# Editing a minibinder against a thioredoxin

Our target was a thiol-disulfide isomerase/thioredoxin from Pseudoteredinibacter.

Target sequence: MTIEELEQLWQVEISNYRSQLNGLDLDLSDVHISLHNASWCPDCVRETSELLAIKQALKEKAPHITLISYEDKEHYMNNKSSLEVNCVPTIIASRDGQEYARIEENSQGKLLERLS

Starting binder sequence: NLNNYLSSPSADPRELVRILREIIAAYRRGDYGEVERLIRELKEVVKRISDTFLVSDIVYEALREADEYYGISSAELYMAIRRAVNEAVLEAQQ

Co-folded model of the target and the binder:
């Protein structure tokens, strides 16, 4: 699974979030995001679509996103206790190697605020 | 909650709930031919709904119900539903 494949898969959701992002004056180009995602997970559809909408809105000011995909649900569920994340989605933001935000499962509509 | 949309004054949101639940039920009984037929019906229902936020909300709640309540673990089913919805939305915009 790639970011481009997710953008195709969830384009309706991403488009909906994009329509709500107007006049965004924010520079996240110094941010690295580790995105733990599963395309079968409804929470991931919501949270990752909002993240990808933010990425698209920021263009050259967008964060760098590394995708970690868990596409085999049964394997994920059977091995989840040995993973470094407790759930999907998990969005980890860092600057200069320093983690400053960690969103697990639900940003409660504050994803942009948390990443700022 | 998916049940919240059954109270909609419009028939189309109620029909979307019904078709998604029928797809999930057909999948649970292993009737994959019926799943394919119902996915085509899903596309026609989605084409009639201009509110893409509403479509997105209903699909999200239906897939959450399938995952949490019925324990369905099929990424293939979820992606087939998502692709059908995407195609229907794009076709309706033409």
């Amino acid at each position: 699974m790639t970011i481009e494949e997710l953008e195709q898969l969830w384009q309706v959701e991403i488009s909906n979030y994009r329509s709500q992002l107007n006049g965004l004056d924010l520079d996240l180009s110094d941010v690295h995001i580790s995105l733990h995602n599963a395309s079968w997970c409804p929470d991931c559809v919501r949270e990752t679509s909002e993240l990808l909408a933010i990425k698209q809105a920021l263009k050259e000011k967008a964060p760098h996103i590394t995708l970690i995909s868990y596409e085999d649900k049964e394997h994920y569920m059977n091995n989840k206790s040995s993973l470094e994340v407790n759930c999907v989605p998990t969005i980890i933001a860092s600057r200069d190697g320093q983690e400053y935000a960690r969103i697990e499962e639900n940003s409660q509509g504050k994803l942009l605020e948390r990443l700022s | 909650n998916l049940n919240n949309y059954l109270s909609s004054p419009s028939a189309d949101p109620r029909e979307l709930v019904r078709i998604l639940r029928e797809i999930i039920a057909a999948y649970r009984r292993g009737d994959y031919g019926e799943v394919e037929r119902l996915i085509r019906e899903l596309k026609e229902v989605v084409k009639r709904i201009s509110d893409t936020f509403l479509v997105s909300d209903i699909v999200y709640e239906a897939l959450r119900e399938a995952d949490e309540y019925y324990g369905i673990s099929s990424a293939e089913l979820y992606m087939a539903i998502r692709r059908a919805v995407n195609e229907a939305v794009l076709e309706a915009q033409q």

All the structures and binding effects here were inferred by computation, and none was observed in an experiment.

## 1. T52E

We began on the binder's fourth helix with T52E: a worse binder, by prediction. Thr52 had hydrogen-bonded to the target's Asn16 through both backbone and side chain. With the longer, charged glutamate, the binder could not be placed reliably on the target, so we had no new contacts to explain the loss. The starting design remained the parent, the best so far and the basis for the next edit.

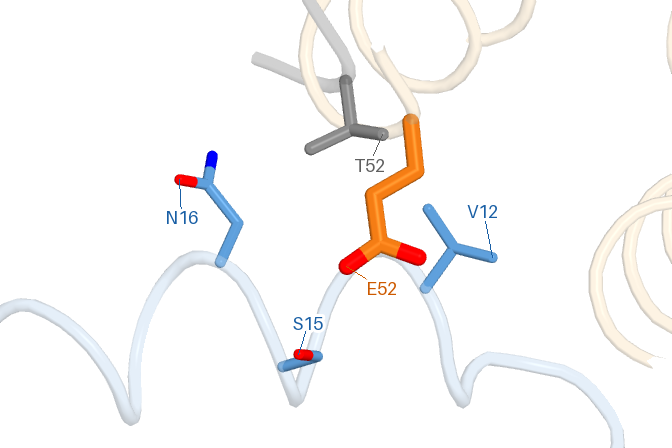
T52E is shown with the old side chain in gray, the new one in orange, and target residues Val12, Ser15 and Asn16 in blue. Throughout, dashed lines are the polar contacts of just the one model drawn; the text counts only contacts that most of the models share.

## 2. N86P

Against the parent, the N86P design lost on predicted affinity. Asn86, on the binder's fifth helix, had hydrogen-bonded to the target backbone at Gln8 and Leu9 and rested against Val12. Again, no trustworthy arrangement of the complex emerged. Proline cannot donate a hydrogen bond and tends to disrupt helices, and either could have mattered.

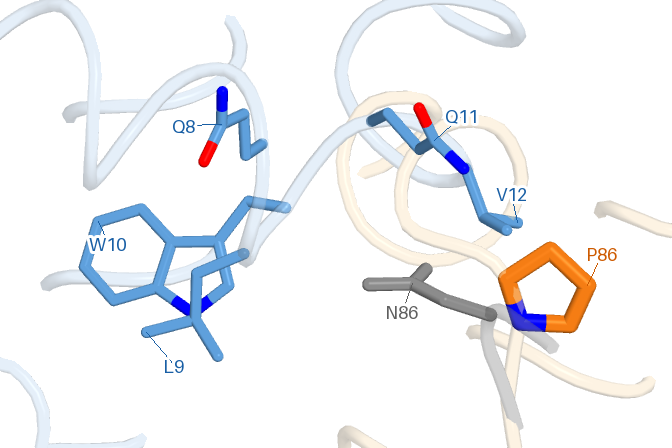
The N86P design is overlaid on the parent's pose, beside target residues Gln8 through Val12.

## 3. R82Y

R82Y was predicted to make the binder far more potent than its parent at binding the target. Arg82, on helix 5, had formed a salt bridge with the target's Glu13 and touched Val45. Tyrosine gave up the bridge but lay against Leu9, Trp10, Glu13 and Val45, which suggested that this largely hydrophobic patch suited a broad ring better than a charge.

Elsewhere, the binder's Ser56 gained a hydrogen bond to target Asn16, while its Ser73 met target Trp40 and hydrogen-bonded to Lys73. A close approach between like charges, binder Arg64 and target Arg46, also disappeared. This design became the parent.

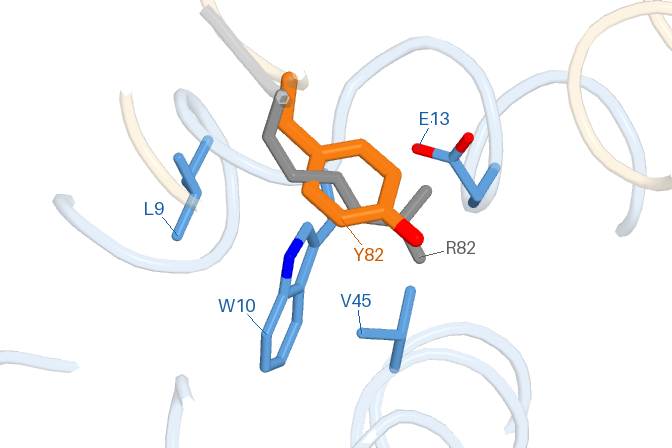
R82Y is shown among target residues Leu9, Trp10, Glu13 and Val45.

## 4. F53K

Next came F53K: a weaker predicted binder. On helix 4, the ring of Phe53 had covered the target's Asn16 and Gln20, whereas lysine only grazed Asn16. Even polar residues offer surface to pack against, and a flexible, charged side chain may have preferred the surrounding water. Phe53 stayed.

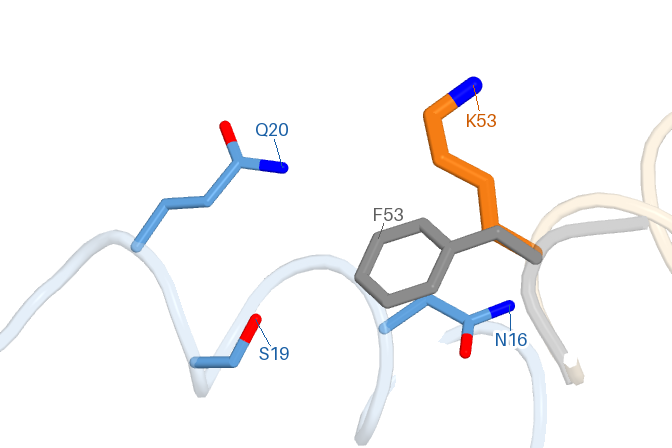
F53K is shown beside target residues Asn16, Ser19 and Gln20.

## 5. L63Q

Set against the parent, the L63Q design won on computed affinity. Leu63, on helix 4, had hardly reached the target's Pro42. Glutamine settled against that proline and hydrogen-bonded to the backbone of Ser39, in a target loop. Its amide probably helped by giving the loop a polar partner, something leucine cannot do.

The gain came with trade-offs. The binder's Tyr60 lost its hydrogen bond to target Asp43, its Ser56 and Ser73 lost packing against target Glu13 and Trp40 respectively, and its Arg64 again approached target Arg46. L63Q joined R82Y in the parent.

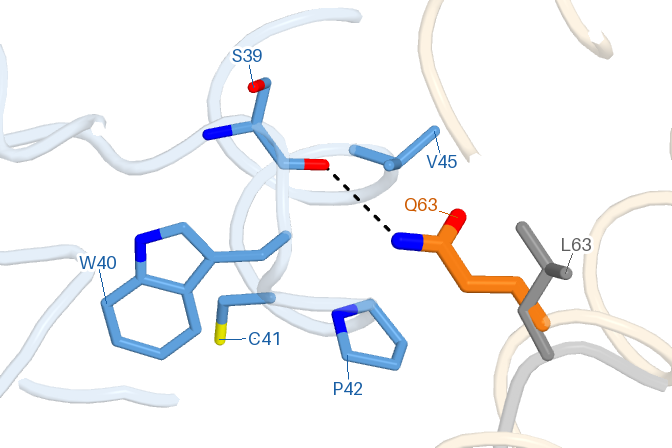
L63Q is shown with target residues Ser39 through Pro42 and Val45.

## 6. A75S

In the prediction, A75S left the binder much less potent at binding than the parent. Ala75, on helix 5, had only brushed the target's Ser39, Trp40 and Glu71, and serine held no consistent contact. Such light contacts did not explain so large a loss, although serine's greater polarity and weaker preference for helices may have contributed. The edit was dropped.

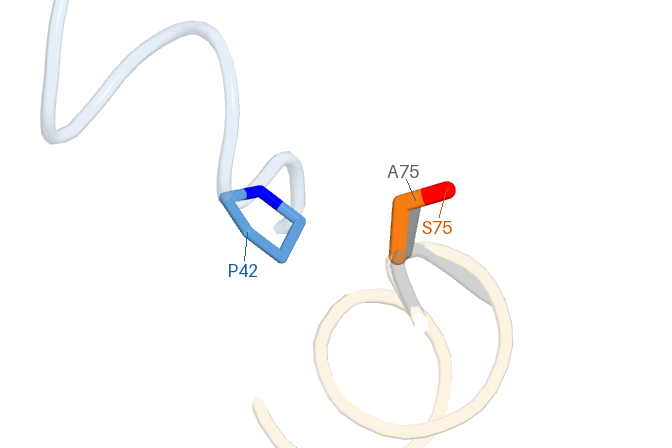
A75S is shown near target Pro42, with the parent binder overlaid on the new pose.

## 7. V89I

Then V89I: a much worse binder, as modelled. Val89, on helix 5, had sat against the target's Val12, but isoleucine found no lasting partner. Over on helix 4, Arg64 lost its salt bridge to target Asp43 and its proximity to Arg46. A change that distant suggested that the extra bulk had shifted the binder's seating. Valine was retained.

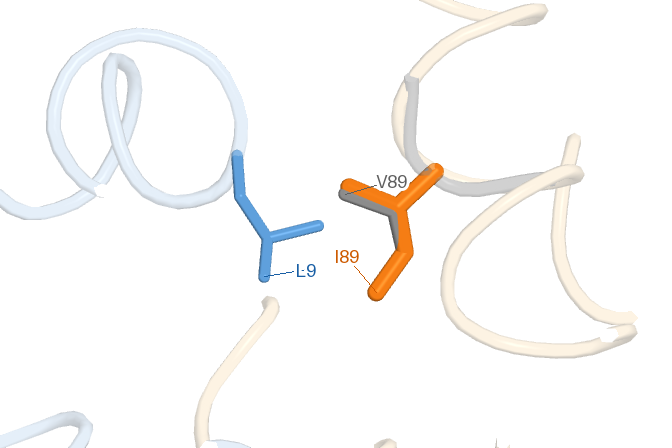
V89I is shown near target Leu9, with the parent binder overlaid on the new pose.

## 8. N86D

Compared with the parent, the N86D design lost heavily on predicted affinity. In this parent, Asn86 hydrogen-bonded to the backbone of target Gln8, while aspartate merely leaned on target Gln11. The two side chains are almost the same shape, but aspartate, like proline, has no hydrogen to offer a backbone carbonyl. That missing donor, along with the new charge, was a plausible cause, and Asn86 stayed.

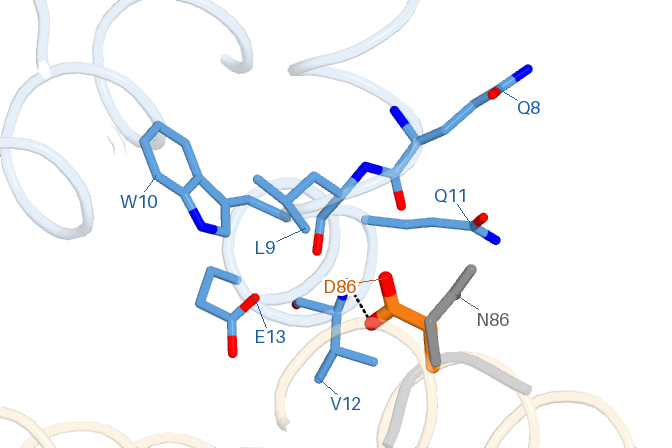
N86D is shown along target residues Gln8 through Glu13.

## 9. Y60F

Y60F was expected to render the binder less potent at binding than the parent. Tyr60, on helix 4, had packed against the target's Pro42 and hydrogen-bonded to Arg46. Phenylalanine kept the packing but lacked the hydroxyl for that bond, and renewed contact between binder Ser73 and target Trp40 did not make up the difference. A polar group seemed useful here, and the parent stood.

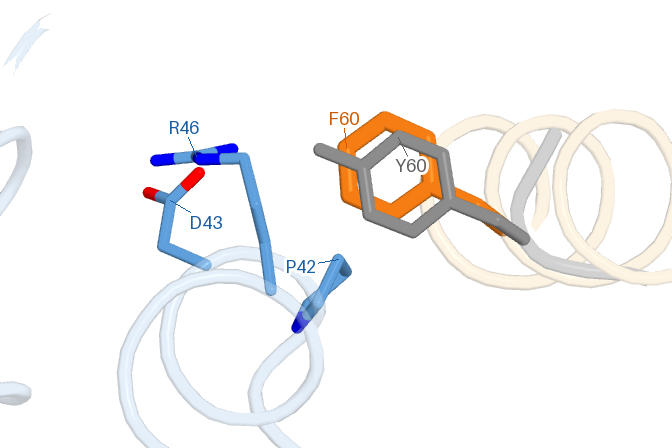
Y60F is shown with target residues Pro42, Asp43 and Arg46.

## 10. F53Y

Back at position 53, F53Y: essentially no change in predicted binding. Tyrosine preserved the ring's contact with target Asn16 and added hydrogen bonds to that residue's backbone and to Ser19. Why no gain? Perhaps those bonds only replaced ones that water would otherwise have made. The parent kept phenylalanine.

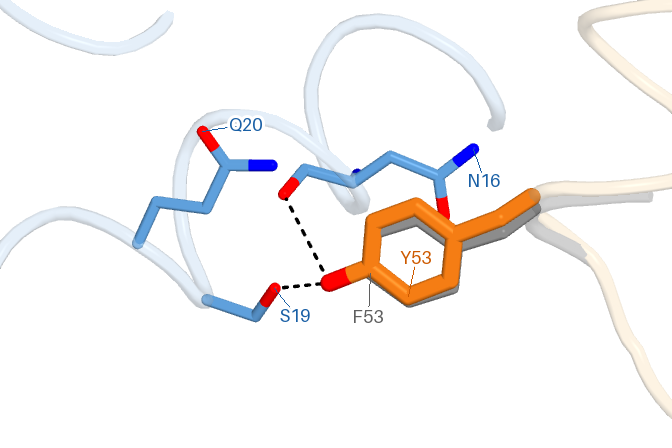
F53Y is shown beside target residues Asn16, Ser19 and Gln20.

## 11. Y60R

Against the parent, the Y60R design came out ahead on modelled affinity. Where tyrosine had engaged the target's Pro42 and Arg46, arginine formed a salt bridge with Glu13 and lay along Val45 and Arg46. Meanwhile, the binder's Tyr82 lost its contact with Glu13.

Glu13 had been the partner of binder Arg82 at the start, so a salt bridge given up on helix 5 had now reappeared from helix 4. Arginine probably helped by combining a polar contact with new packing against Val45. The parent now carried R82Y, L63Q and Y60R.

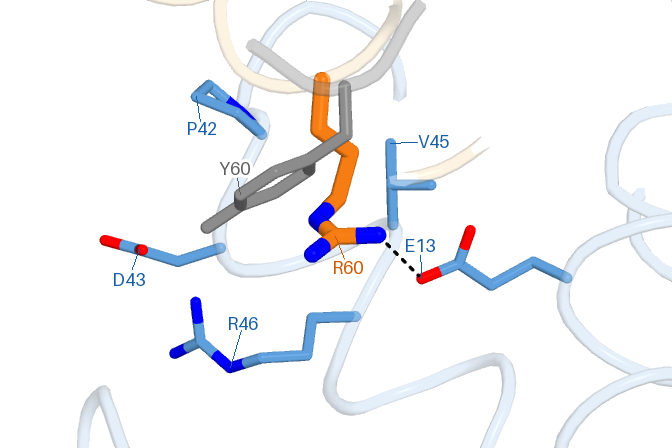
Y60R is shown among target residues Glu13, Pro42, Asp43, Val45 and Arg46.

## 12. Q63M

By computation, Q63M made the binder less potent at binding than this new parent. Gln63 had by now been hydrogen-bonding to the target backbone at Ser39 and Trp40, as well as resting on Pro42. Methionine made only glancing contact with the proline. It had comparable reach but no amide, which pointed to the backbone bonds as the thing that mattered. The edit was discarded.

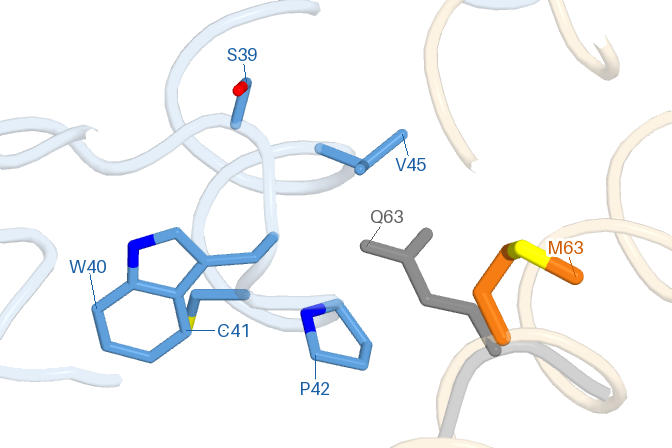
Q63M is shown with target residues Ser39 through Pro42 and Val45.

## 13. Q63I

At the same position, Q63I: a far poorer binder in the prediction. Isoleucine did pack against target Pro42, but the bonds to the Ser39 and Trp40 backbone were gone. Leucine, methionine and isoleucine had all fallen short of glutamine, so hydrophobic contact alone seemed insufficient. The contacts did not explain why isoleucine cost more than methionine. Gln63 stayed.

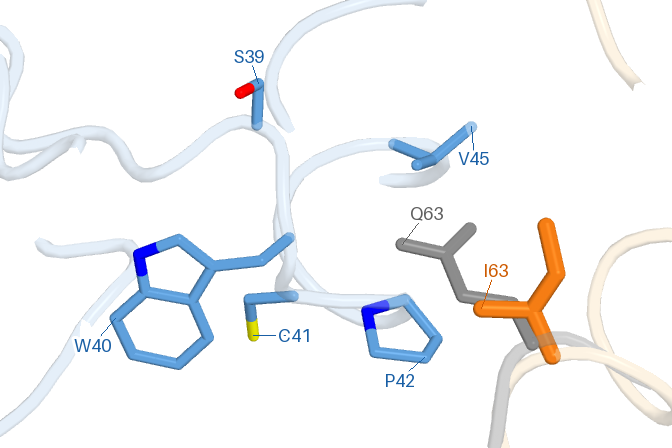
Q63I is shown beside target residues Ser39, Trp40, Cys41, Pro42 and Val45.

## 14. Y82D

The Y82D design lost to the parent by a wide margin on predicted affinity. Tyr82 had covered the target's Leu9, Trp10 and Val45. Aspartate still touched Leu9 and hydrogen-bonded to Trp10, but it let go of Val45 and put a negative charge near Glu13. The binder's Arg60 also came away from target Arg46. Reduced packing and charge repulsion probably both contributed, and tyrosine was kept.

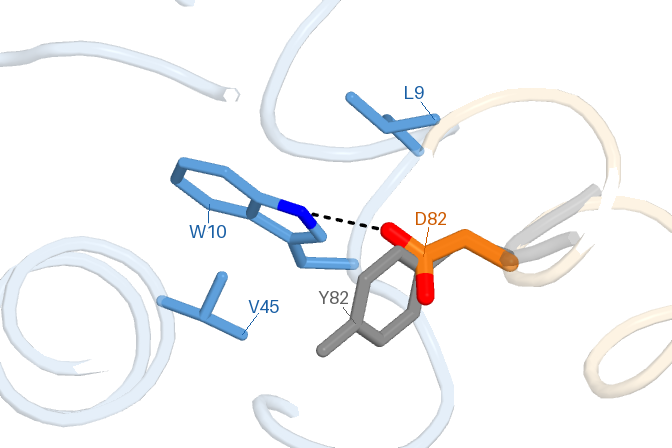
Y82D is shown with target residues Leu9, Trp10 and Val45.

## 15. F53M

F53M was predicted to leave the binder about as potent at binding as the parent. Phenylalanine had contacted the target's Asn16 and Gln20, and methionine held on to Asn16 alone. Taken with tyrosine and lysine, this suggested that the position needed an uncharged side chain lying against Asn16, with or without a ring. The parent was unchanged.

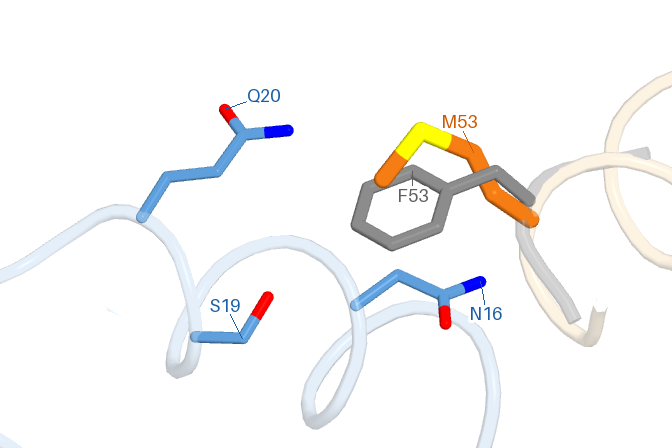
F53M is shown beside target residues Asn16, Ser19 and Gln20.

## 16. R83A

On helix 5, R83A: no real change in computed binding. Arg83 had only skimmed the target's Leu9, and alanine made no persistent contact. Removing a large, charged side chain at so little cost suggested that it had contributed little to the interface. The edit was not carried forward.

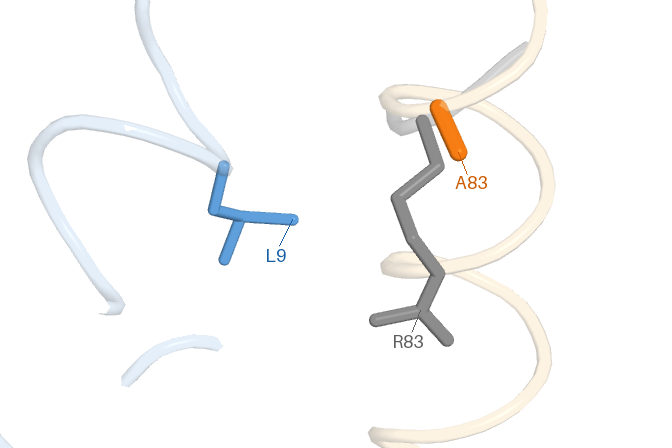
R83A is shown near target residue Leu9.

## 17. R60S

Against the parent, the R60S design fell far behind on expected affinity. Arginine's salt bridge to target Glu13 and its packing along Val45 and Arg46 vanished, and serine put nothing stable in their place, presumably because it was too short. The binder's Phe53 also lost touch with target Gln20, and its Gln63 lost the bond to target Ser39. Arg60 remained.

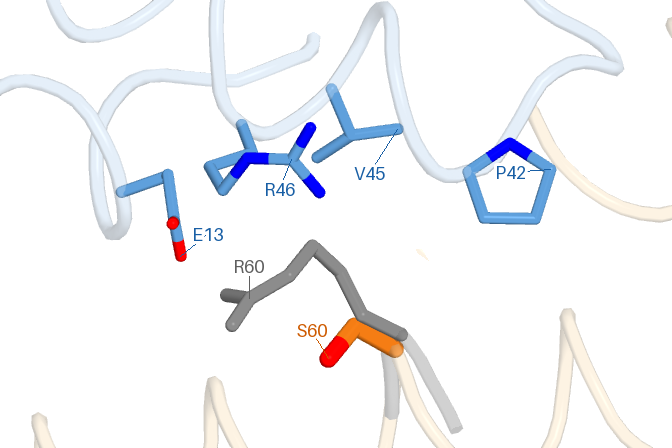
R60S is shown with target residues Glu13, Pro42, Val45 and Arg46.

## 18. R60H

As modelled, R60H left the binder roughly as potent at binding as the parent. Histidine gave up the salt bridge to target Glu13, but it hydrogen-bonded to the backbone of Pro42 and nestled against Pro42 and Val45. The binder's Asp67 gained contact with that proline too. The salt bridge therefore looked replaceable, since what arginine and histidine shared was a polar contact together with packing against Val45. The parent kept arginine.

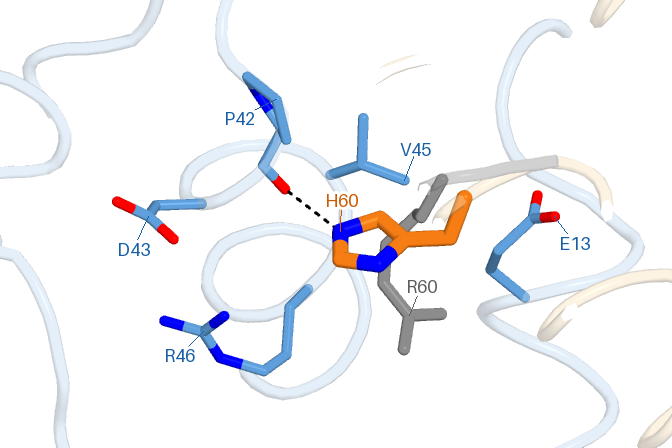
R60H is shown among target residues Glu13, Pro42, Asp43, Val45 and Arg46.

## What the predictions favored

The best design overall carried R82Y, L63Q and Y60R. It was predicted to bind far better than the starting design, and its interface was modelled with confidence.

Final binder sequence: NLNNYLSSPSADPRELVRILREIIAAYRRGDYGEVERLIRELKEVVKRISDTFLVSDIVREAQREADEYYGISSAELYMAIYRAVNEAVLEAQQ

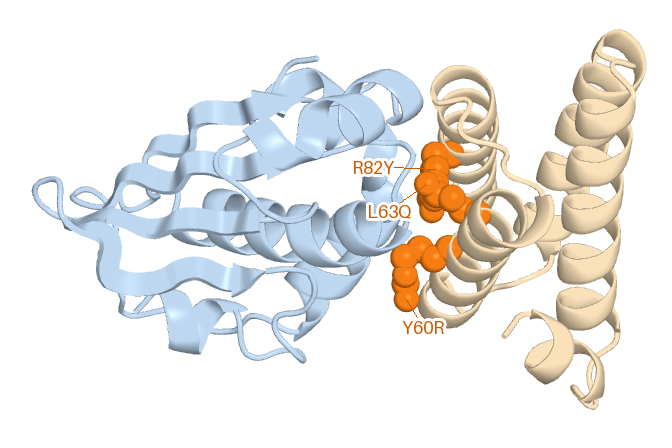
The whole final complex is shown with the target in pale blue, the binder in pale orange, and the side chains that differ from the start as orange spheres.

So what did this target want from a binder? The predictions favored a large aromatic side chain at binder position 82, where tyrosine covered the target's Leu9, Trp10 and Val45 and brought the largest gain. At position 63 they favored glutamine, whose amide reached the target backbone at Ser39 and Trp40. At position 60 they favored arginine or histidine, each able to pack against target Val45 while making a polar contact.

Around those positions, they favored keeping the binder's Thr52 and a sizeable uncharged residue at 53 against target Asn16, Asn86 as a hydrogen-bond donor to the target backbone, and the compact Ala75 and Val89. The binder's Ser56, Arg64, Asp67, Ser73, Tyr78 and Met79 also lined the interface but were never edited, so their preferences remained unknown.

As for what to avoid, predicted binding suffered with acidic side chains at binder positions 52, 82 and 86, with lysine at 53, and with proline at 86. It also suffered with hydrophobic residues at 63, with a short or wholly nonpolar residue at 60, and with even the modest steps to serine at 75 and isoleucine at 89.